Interviewer: A lone tryptophan sits in a loop of the site on our target, a bacterial DUF4258 domain-containing protein. The binder is an antibody Fv.

The target sequence is: MFQRRISMEDIRRVLETGEVIEEYPDDTPYPSRLILGWNGTKPLHVVIADNNEDKETIIITAYEPNQNEWESGFKRRKLE

The starting design is: VH: QVQLVQSGAELKKPGASVKLSCKASGYTFTFLVISWVKQATGQGLEWIGEILPLFGYTYYNEKFKGRATLTADKSTSTAYMELRSLRSEDSAVYFCARIFNIHSLDIWGTGTTVTVSS VL: DIQMTQSPSSLSASVGDRVTITCKASDHNDFVMAWYQQKPGQAPRLLISGTSTLETGVPSRFSGSGTGKDYTLTISSLQPEDFATYYCQQNFIGFVTFGGGTKVEIK

A model of the two together, with the target as the first chain:
């Protein structure tokens, strides 16, 4: 069985019910934002951009954040 | 213009290591995954692994785990692949490519030829 | 891990022919498929993403389709510049698998 995978269903759920936790207005070619969602108790981060002129959502990347980089709740980056 | 520029050809002896580079330009490097792909002469494409430069998160094909190391330098927008304990079957062209829209490799480097002479 | 069975491994066709290349995944998933063209001495070129989305600059004679385990790339009227090897590819986040390739040669 597949390990470390994030399905399209998982991503759609995050986009529908998740919370924007960071915005990246300077990203090129389109501004992007980071959305936090959950698959059960597992946090998921999805970065998306919108091409509003073509009315499309671009999924930039998705990953399972860990506590090395994120505080509990996975909404805020740890300070370095 | 989006580009991935790869380092030049390498000639190595068995048992040596090689570190290949892939410099990105024309887009926001940190958020887009870089994949590395091997192609031996006359053979198909074999995925080595990938890295998300933002946090250095990596995934590896089990075949290469323990011998390949992927890193990224956000300040220079450069991804690296180190392959250790080289063997003659590691002779191949190695491509870097970026993943866009979660699943497709839309921009490819021109490849780096590695030759391991026995 | 998911295995991709691409067929045929090679084919010969004439200019103007309709060519169909298939990929079958070893498992049912909610994947999308990408398709690549590679000419000798070059990097692969993305043709189709998202199973059926034609990439910018790719001629409309190329099309992709499929669901579940079975995916196809179709060239509706083969042109001289289409002689190449074609690869399917599917991706979970953190896991990429390519088909074995299909070499298309002129008859």
């Amino acid at each position: 069985m597949f390990q470390r995978r994030i399905s399209m269903e998982d991503i759609r759920r995050v986009l529908e019910t998740g919370e924007v936790i960071e915005e990246y207005p300077d990203d090129t070619p389109y501004p992007s934002r980071l959305i936090l969602g959950w698959n059960g108790t597992k946090p998921l981060h999805v970065v998306i951009a919108d091409n509003n002129e073509d009315k499309e959502t671009i999924i930039i990347t998705a990953y399972e954040p860990n506590q090395n980089e994120w505080e509990s709740g996975f909404k805020r980056r740890k300070l370095e | 213009q989006v580009q991935l520029v790869q380092s030049g050809a390498e000639l190595k002896k068995p048992g040596a290591s090689v570190k290949l580079s892939c410099k990105a330009s024309g887009y926001t490097f940190t958020f887009l995954v870089i994949s590395w792909v091997k192609q031996a002469t006359g053979q198909g494409l074999e995925w080595i692994g990938e890295i998300l430069p933002l946090f250095g998160y990596t995934y590896y094909n089990e075949k290469f785990k323990g011998r390949a190391t992927l890193t990224a330098d956000k300040s220079t927008s450069t991804a690296y692949m180190e392959l250790r304990s080289l063997r003659s079957e590691d002779s191949a062209v190695y491509f870097c490519a970026r993943i866009f829209n979660i699943h497709s490799l839309d921009i490819w480097g021109t490849g780096t030829t590695v030759t391991v002479s026995s | 891990d998911i295995q991709m069975t691409q067929s045929p491994s090679s084919l010969s066709a004439s200019v103007g022919d309709r060519v169909t290349i298939t990929c079958k995944a070893s498992d049912h998933n909610d994947f999308v498929m990408a398709w690549y063209q590679q000419k000798p001495g070059q990097a692969p070129r993305l043709l189709i993403s998202g199973t059926s989305t034609l990439e910018t600059g790719v001629p409309s004679r190329f099309s992709g389709s499929g669901t579940g385990k079975d995916y196809t790339l179709t060239i509706s009227s083969l042109q001289p510049e289409d002689f190449a090897t074609y690869y399917c590819q599917q991706n979970f986040i953190g896991f990429v698998t390519f088909g074995g390739g299909t070499k298309v040669e002129i008859k």

How should I read your answers?

Designer: Every structure and outcome is computed, and none comes from a laboratory measurement. H: and L: mark the binder's heavy and light chains, each numbered sequentially, and residues without a prefix are the target's. The starting design, our first running best, has no reliable placement on the target.

Interviewer: Is H:Y57W + L:D27E favourable or unfavourable for binding?

Designer: Unfavourable, by prediction. It enlarges an aromatic ring in CDR-H2 and lengthens an acid in CDR-L1. Neither design docks convincingly, so contacts can't explain the loss.

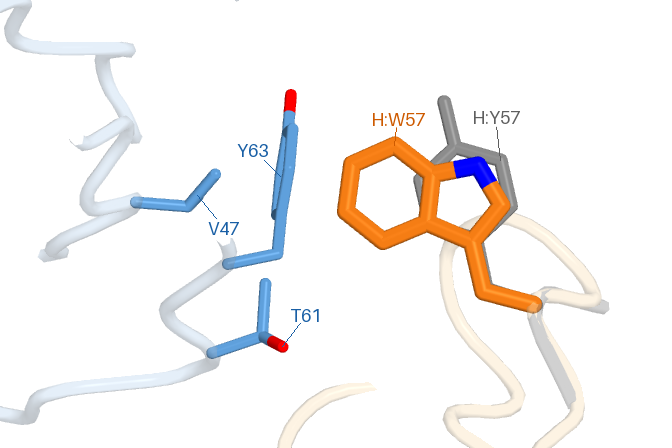
H:Y57W near Val47, Thr61 and Tyr63, with the old binder overlaid on the new pose, the old side chain gray, the new one orange and target residues blue. Only one of the repeated predictions is pictured each time, with dashes for its possible hydrogen bonds; the description keeps to bonds found in a majority of the models.

Interviewer: Is H:Y59R + H:N101W bad news?

Designer: Yes, predicted binding suffers. A CDR-H2 ring becomes a positive charge, and a small CDR-H3 amide becomes a bulky indole. The pose remains uncertain, and I can't blame either change alone.

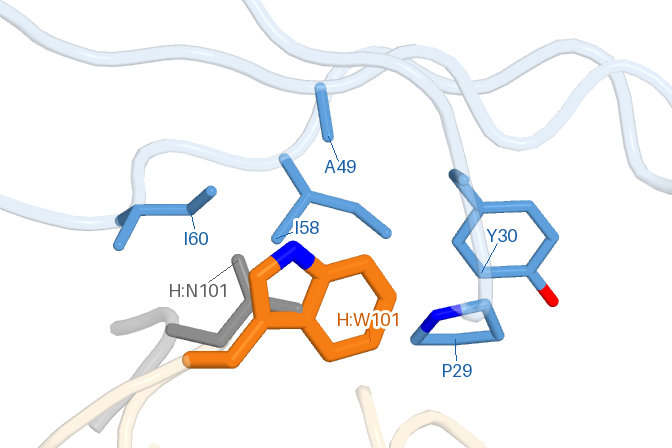
H:N101W near Pro29, Tyr30 and Ile58, with the old binder overlaid on the new pose.

Interviewer: What does L:N29L do to predicted affinity?

Designer: It holds about steady. Leucine replaces a polar amide in CDR-L1 but finds no consistent partner, which may be why the added hydrophobic surface earns nothing. The change isn't kept.

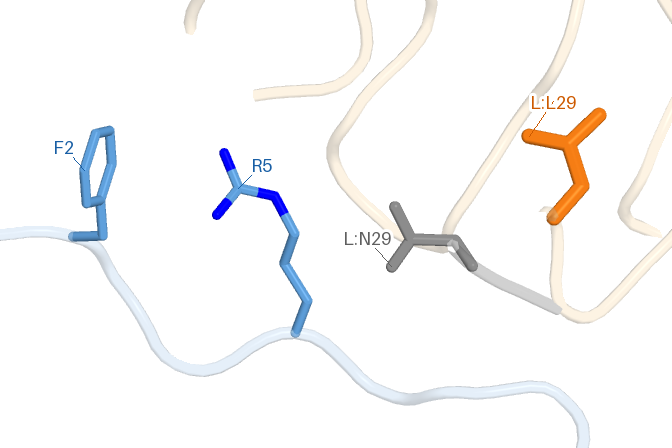
L:N29L, shown with the target's Phe2 and Arg5.

Interviewer: Rate H:I102L: helps, hurts, or neutral?

Designer: Neutral, as modelled. This CDR-H3 leucine makes a backbone-to-backbone hydrogen bond with Ile59, on a target strand. Such a bond needs no particular side chain, and there is no dependable earlier pose for comparison. Isoleucine stays in the running best.

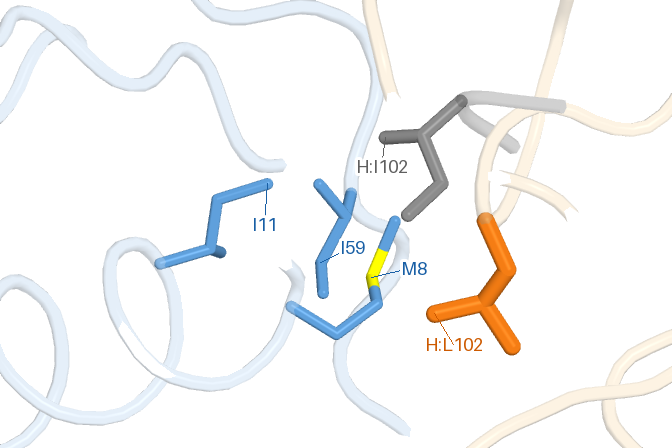
H:I102L beside Met8, Ile11 and Ile59.

Interviewer: If H:Y57W alone were built, would it beat the running best?

Designer: Probably not; it is predicted to fall short even without the light-chain change. Tryptophan is larger and lacks tyrosine's hydroxyl, but with no settled pose I can't say whether either matters.

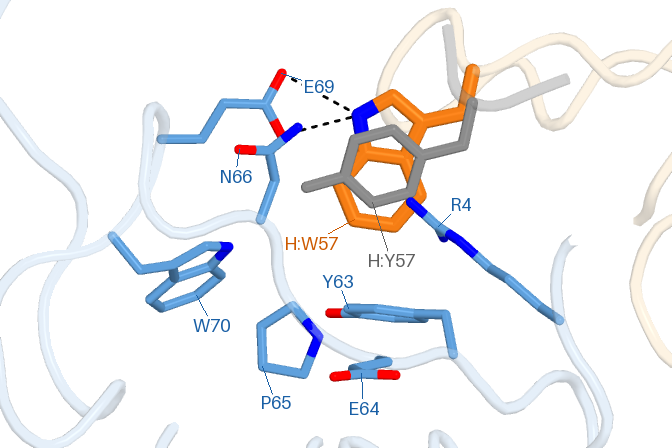
H:Y57W with Tyr63, Glu69 and Trp70.

Interviewer: Would H:F100Y be a gain or a loss?

Designer: Neither, in the prediction. A hydroxyl on this CDR-H3 ring seems tolerated, but the placement stays unresolved and the change isn't carried forward.

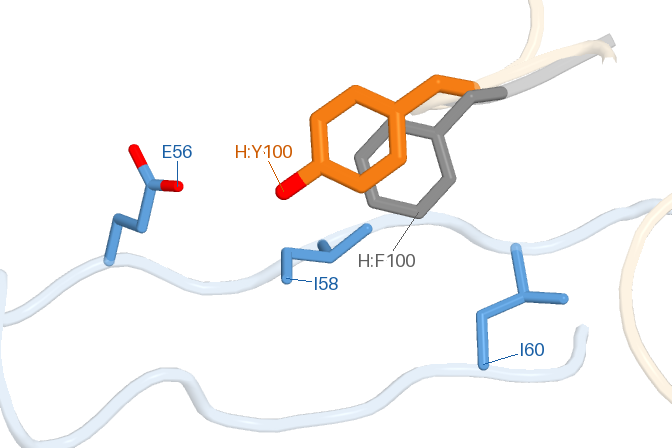
H:F100Y with Glu56, Ile58 and Ile60.

Interviewer: Is H:F100N favourable or unfavourable?

Designer: It computes as unfavourable. There are no trustworthy contacts to compare, but since tyrosine is tolerated and a small amide isn't, I infer that this position prefers a large ring.

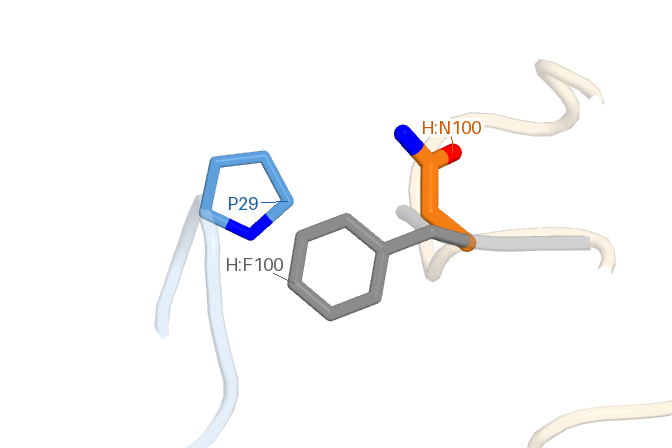
H:F100N near Pro29, with the old binder overlaid on the new pose.

Interviewer: Frankly, is H:Y57N + H:Y59D bad news?

Designer: Yes, binding is expected to weaken. Two CDR-H2 tyrosines become short polar residues, one of them charged. Lost aromatic surface is a plausible cause, though the docking is too doubtful to show it.

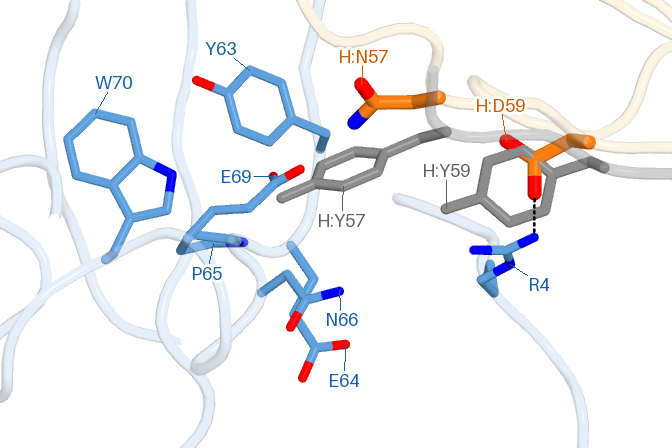
H:Y57N + H:Y59D with Arg4, Tyr63 and Glu69.

Interviewer: Describe the effect of H:N101E + L:F92Y.

Designer: Predicted affinity falls. CDR-H3 gains a negative charge and CDR-L3 a hydroxyl. The changes come together and yield no clear pose, so the cause stays open.

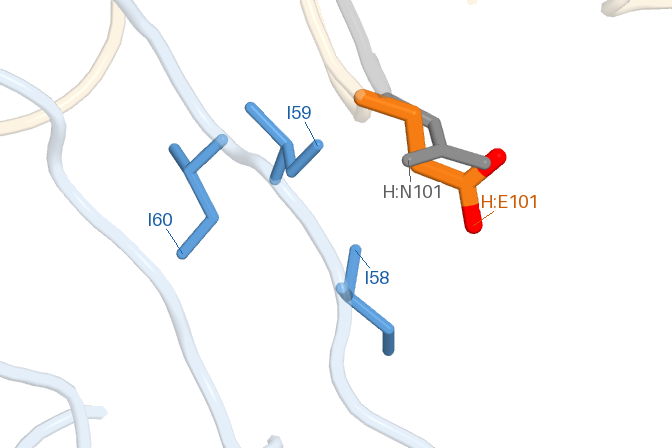
H:N101E beside Ile58, Ile59 and Ile60.

Interviewer: Does H:Y57M + H:I102F help, hurt, or do neither?

Designer: It hurts predicted binding. CDR-H2 trades a ring for a flexible chain, while CDR-H3 trades a branched chain for a ring. Both replacements are hydrophobic, so shape may matter, but no reliable contacts confirm that.

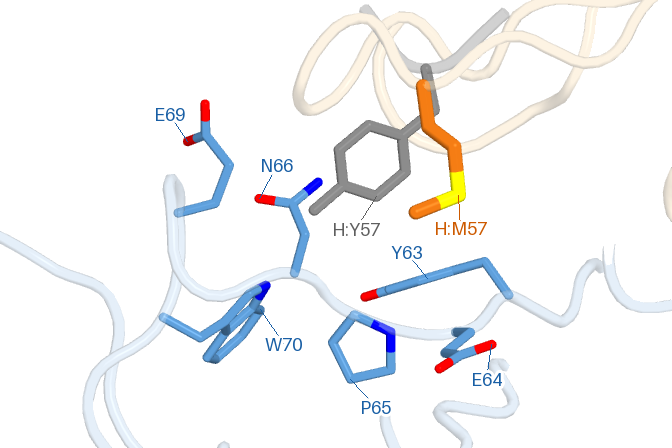
H:Y57M with Tyr63, Pro65 and Glu69.

Interviewer: Would an H:F31V variant beat the running best?

Designer: Probably not; it is expected to bind less well. Valine keeps this CDR-H1 position hydrophobic but shortens its reach. That is a tentative explanation, since the binder still has no firm placement.

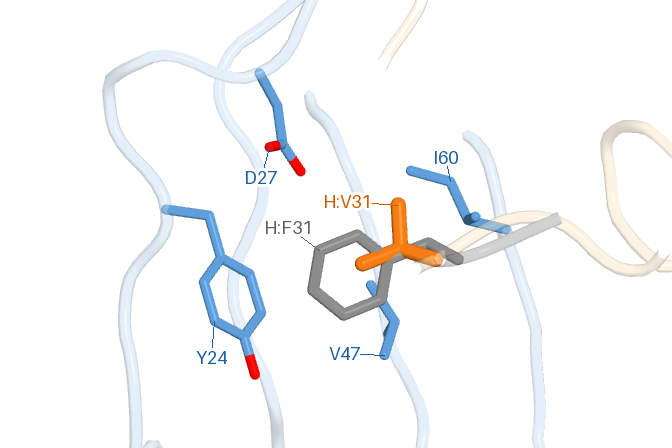
H:F31V with Tyr24, Asp27, Val47 and Ile60.

Interviewer: Is H:Y27D a gain or a loss?

Designer: A large predicted gain, and it becomes the running best. With a short acid replacing a bulky CDR-H1 ring, the binder now takes a credible pose, with H:Asp27 resting against Thr28. That contact hardly explains so large an effect. Perhaps the change lets the whole loop sit differently.

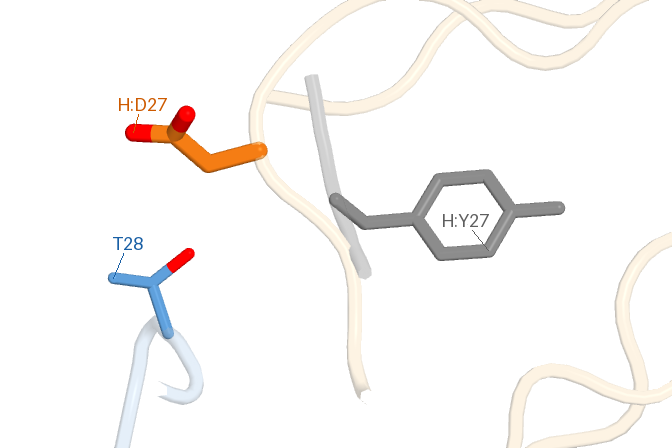
H:Y27D beside the target's Thr28.

Interviewer: On that background, is L:F92E favourable or unfavourable?

Designer: Favourable in the prediction, and it is kept. The CDR-L3 phenylalanine lies against Arg5, whereas glutamate only grazes Ile6 and Ser7. Elsewhere, H:Phe100 gains contact with Tyr30 and L:Ile93 with Thr61, while H:Phe29 leaves Thr28 and Pro29. An acid may suit the neighbourhood of Arg5, but the benefit could also come from those adjustments.

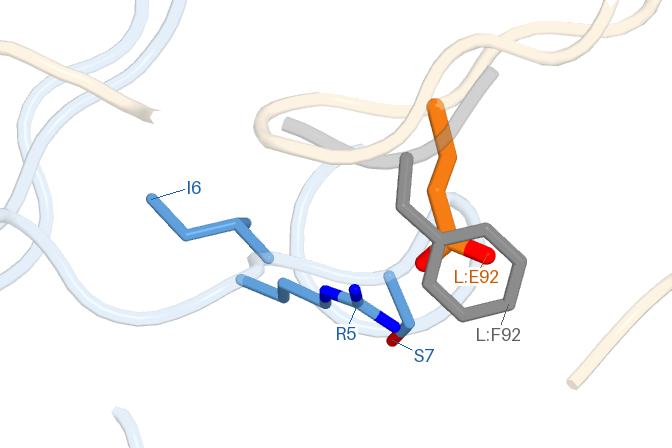
L:F92E with Arg5, Ile6 and Ser7.

Interviewer: Is H:L54D bad news for binding?

Designer: Yes, modelled binding suffers. Leucine and aspartate at this CDR-H2 position both just brush Arg77, so the acid gains no salt bridge. L:Ile93 also loses its backbone hydrogen bond with Ile6. The local contacts don't explain the decline.

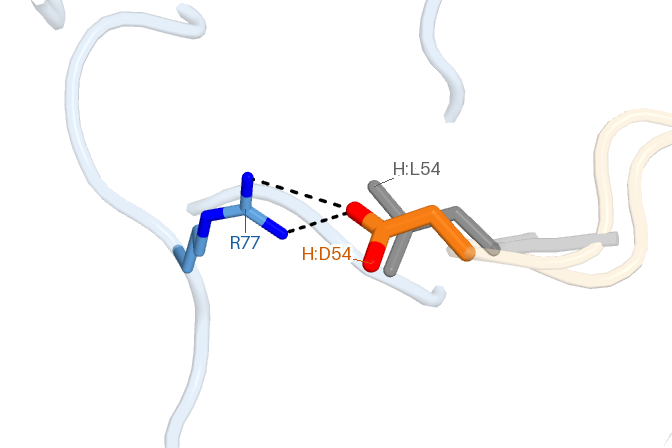
H:L54D near Arg77.

Interviewer: How does affinity respond to H:Y57S?

Designer: Predicted affinity falls. The tyrosine nestles against Gln3 and Tyr63 and hydrogen-bonds to Glu69, while serine holds no lasting contact. H:Phe31 also loses Tyr63, H:Phe55 loses Glu69 and H:Phe100 loses Pro29. New contacts of H:Phe100 with Ala49 and L:Phe31 with Met8 apparently don't compensate. Since tryptophan also does worse, the position seems to want tyrosine's particular size and hydroxyl.

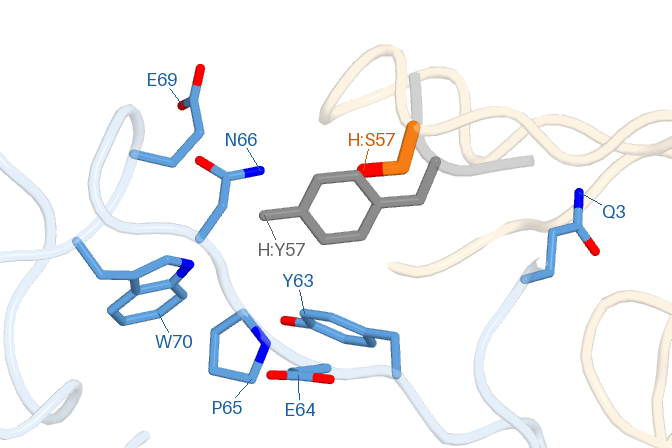
H:Y57S with Gln3, Tyr63 and Glu69.

Interviewer: How do you rate H:F31L?

Designer: It hurts, as computed. Phenylalanine spans Tyr24, Leu34, Val47 and Tyr63, a hydrophobic patch on the target's strands, and leucine keeps only Tyr24 and Val47. H:Phe55 also loses its packing with Glu69, H:Tyr57 its hydrogen bond there, and H:Phe100 its contact with Pro29. Together with the valine result, this suggests the patch needs a broad ring.

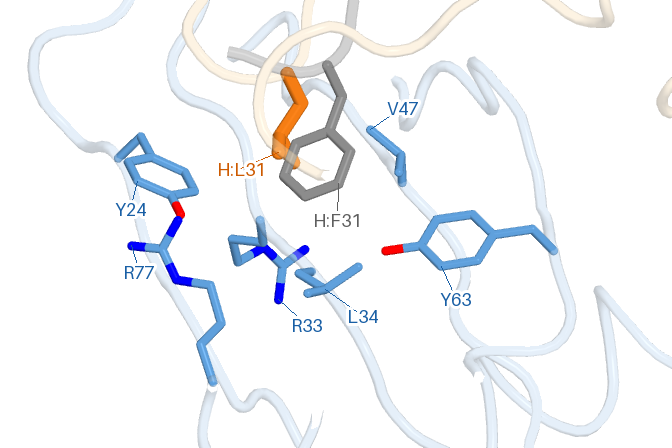
H:F31L among Tyr24, Leu34, Val47 and Tyr63.

Interviewer: If H:I102L + H:H103N were built, would it beat the running best?

Designer: Most likely, by prediction, and both changes are kept. Like isoleucine, H:Leu102 sits against Met8 and Ile59 and bonds to the Ile59 backbone. Neither histidine nor asparagine at the next CDR-H3 position makes persistent contact. H:Phe31 loses Tyr63 and L:Ile93 loses its backbone bond with Ile6, so contacts don't account for the gain. H:I102L alone is neutral on the starting design, but that different background prevents me from crediting the asparagine.

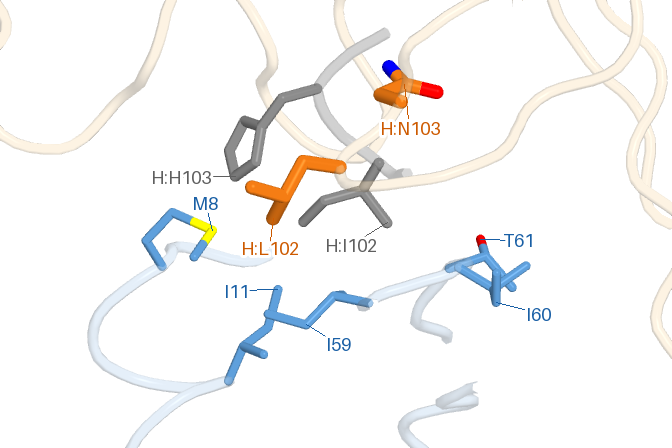
H:I102L + H:H103N with Met8, Ile11 and Ile59.

Interviewer: Would H:L54K be a gain or a loss?

Designer: A predicted loss. Where leucine only skims Arg77, lysine lies against Tyr24, forms a salt bridge with the target's Asp27 and makes a backbone hydrogen bond to Arg77. But the pose shifts. H:Asp27 picks up Pro29 and H:Phe55 picks up Tyr24 and Leu34, while H:Thr30 loses Tyr24 and its hydrogen bonds to Asp27. Lysine may be taking over partners that the threonine serves better.

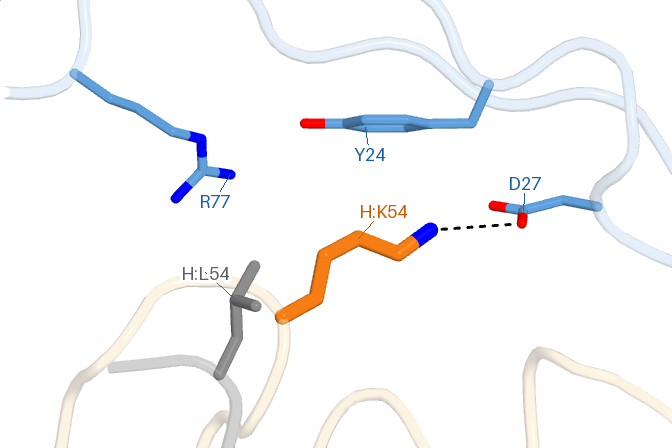
H:L54K with the target's Tyr24, Asp27 and Arg77.

Interviewer: Which design comes out best overall?

Designer: The one carrying H:Y27D + H:I102L + H:H103N + L:F92E. Its predicted binding is far better than the start's, with moderate confidence in the interface.

Its sequence is: VH: QVQLVQSGAELKKPGASVKLSCKASGDTFTFLVISWVKQATGQGLEWIGEILPLFGYTYYNEKFKGRATLTADKSTSTAYMELRSLRSEDSAVYFCARIFNLNSLDIWGTGTTVTVSS VL: DIQMTQSPSSLSASVGDRVTITCKASDHNDFVMAWYQQKPGQAPRLLISGTSTLETGVPSRFSGSGTGKDYTLTISSLQPEDFATYYCQQNEIGFVTFGGGTKVEIK

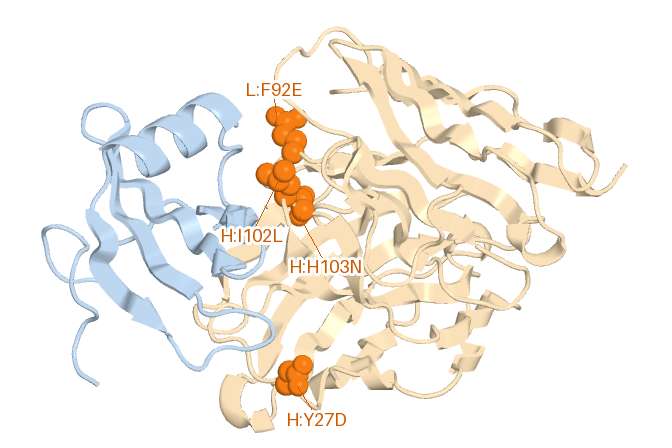
The whole final complex, with the target pale blue, the binder pale orange and side chains that differ from the start as orange spheres.

Interviewer: What does this target want from a binder?

Designer: The predictions favour aromatic cover for its hydrophobic strands and nearby loops. H:Phe29 meets Ala49 and Ile60, H:Phe31 covers Tyr24, Leu34 and Val47, and H:Phe100 reaches Pro29, Tyr30, Ile58 and Ile60. In CDR-H2, H:Phe55 lies against Tyr63 and Trp70, while H:Tyr57 and H:Tyr59 combine packing with hydrogen bonds. H:Leu102 adds aliphatic contact and backbone pairing at Ile59.

Around that core, they favour a small acid at H:Asp27, hydrogen bonds from H:Thr30 to the target's Asp27, and an acid at L:Glu92, which forms a salt bridge with Arg5 in the final model. They argue against shrinking H:Phe31 or H:Phe100, replacing H:Tyr57, or putting either charge in place of H:Leu54, even when it offers a new salt bridge.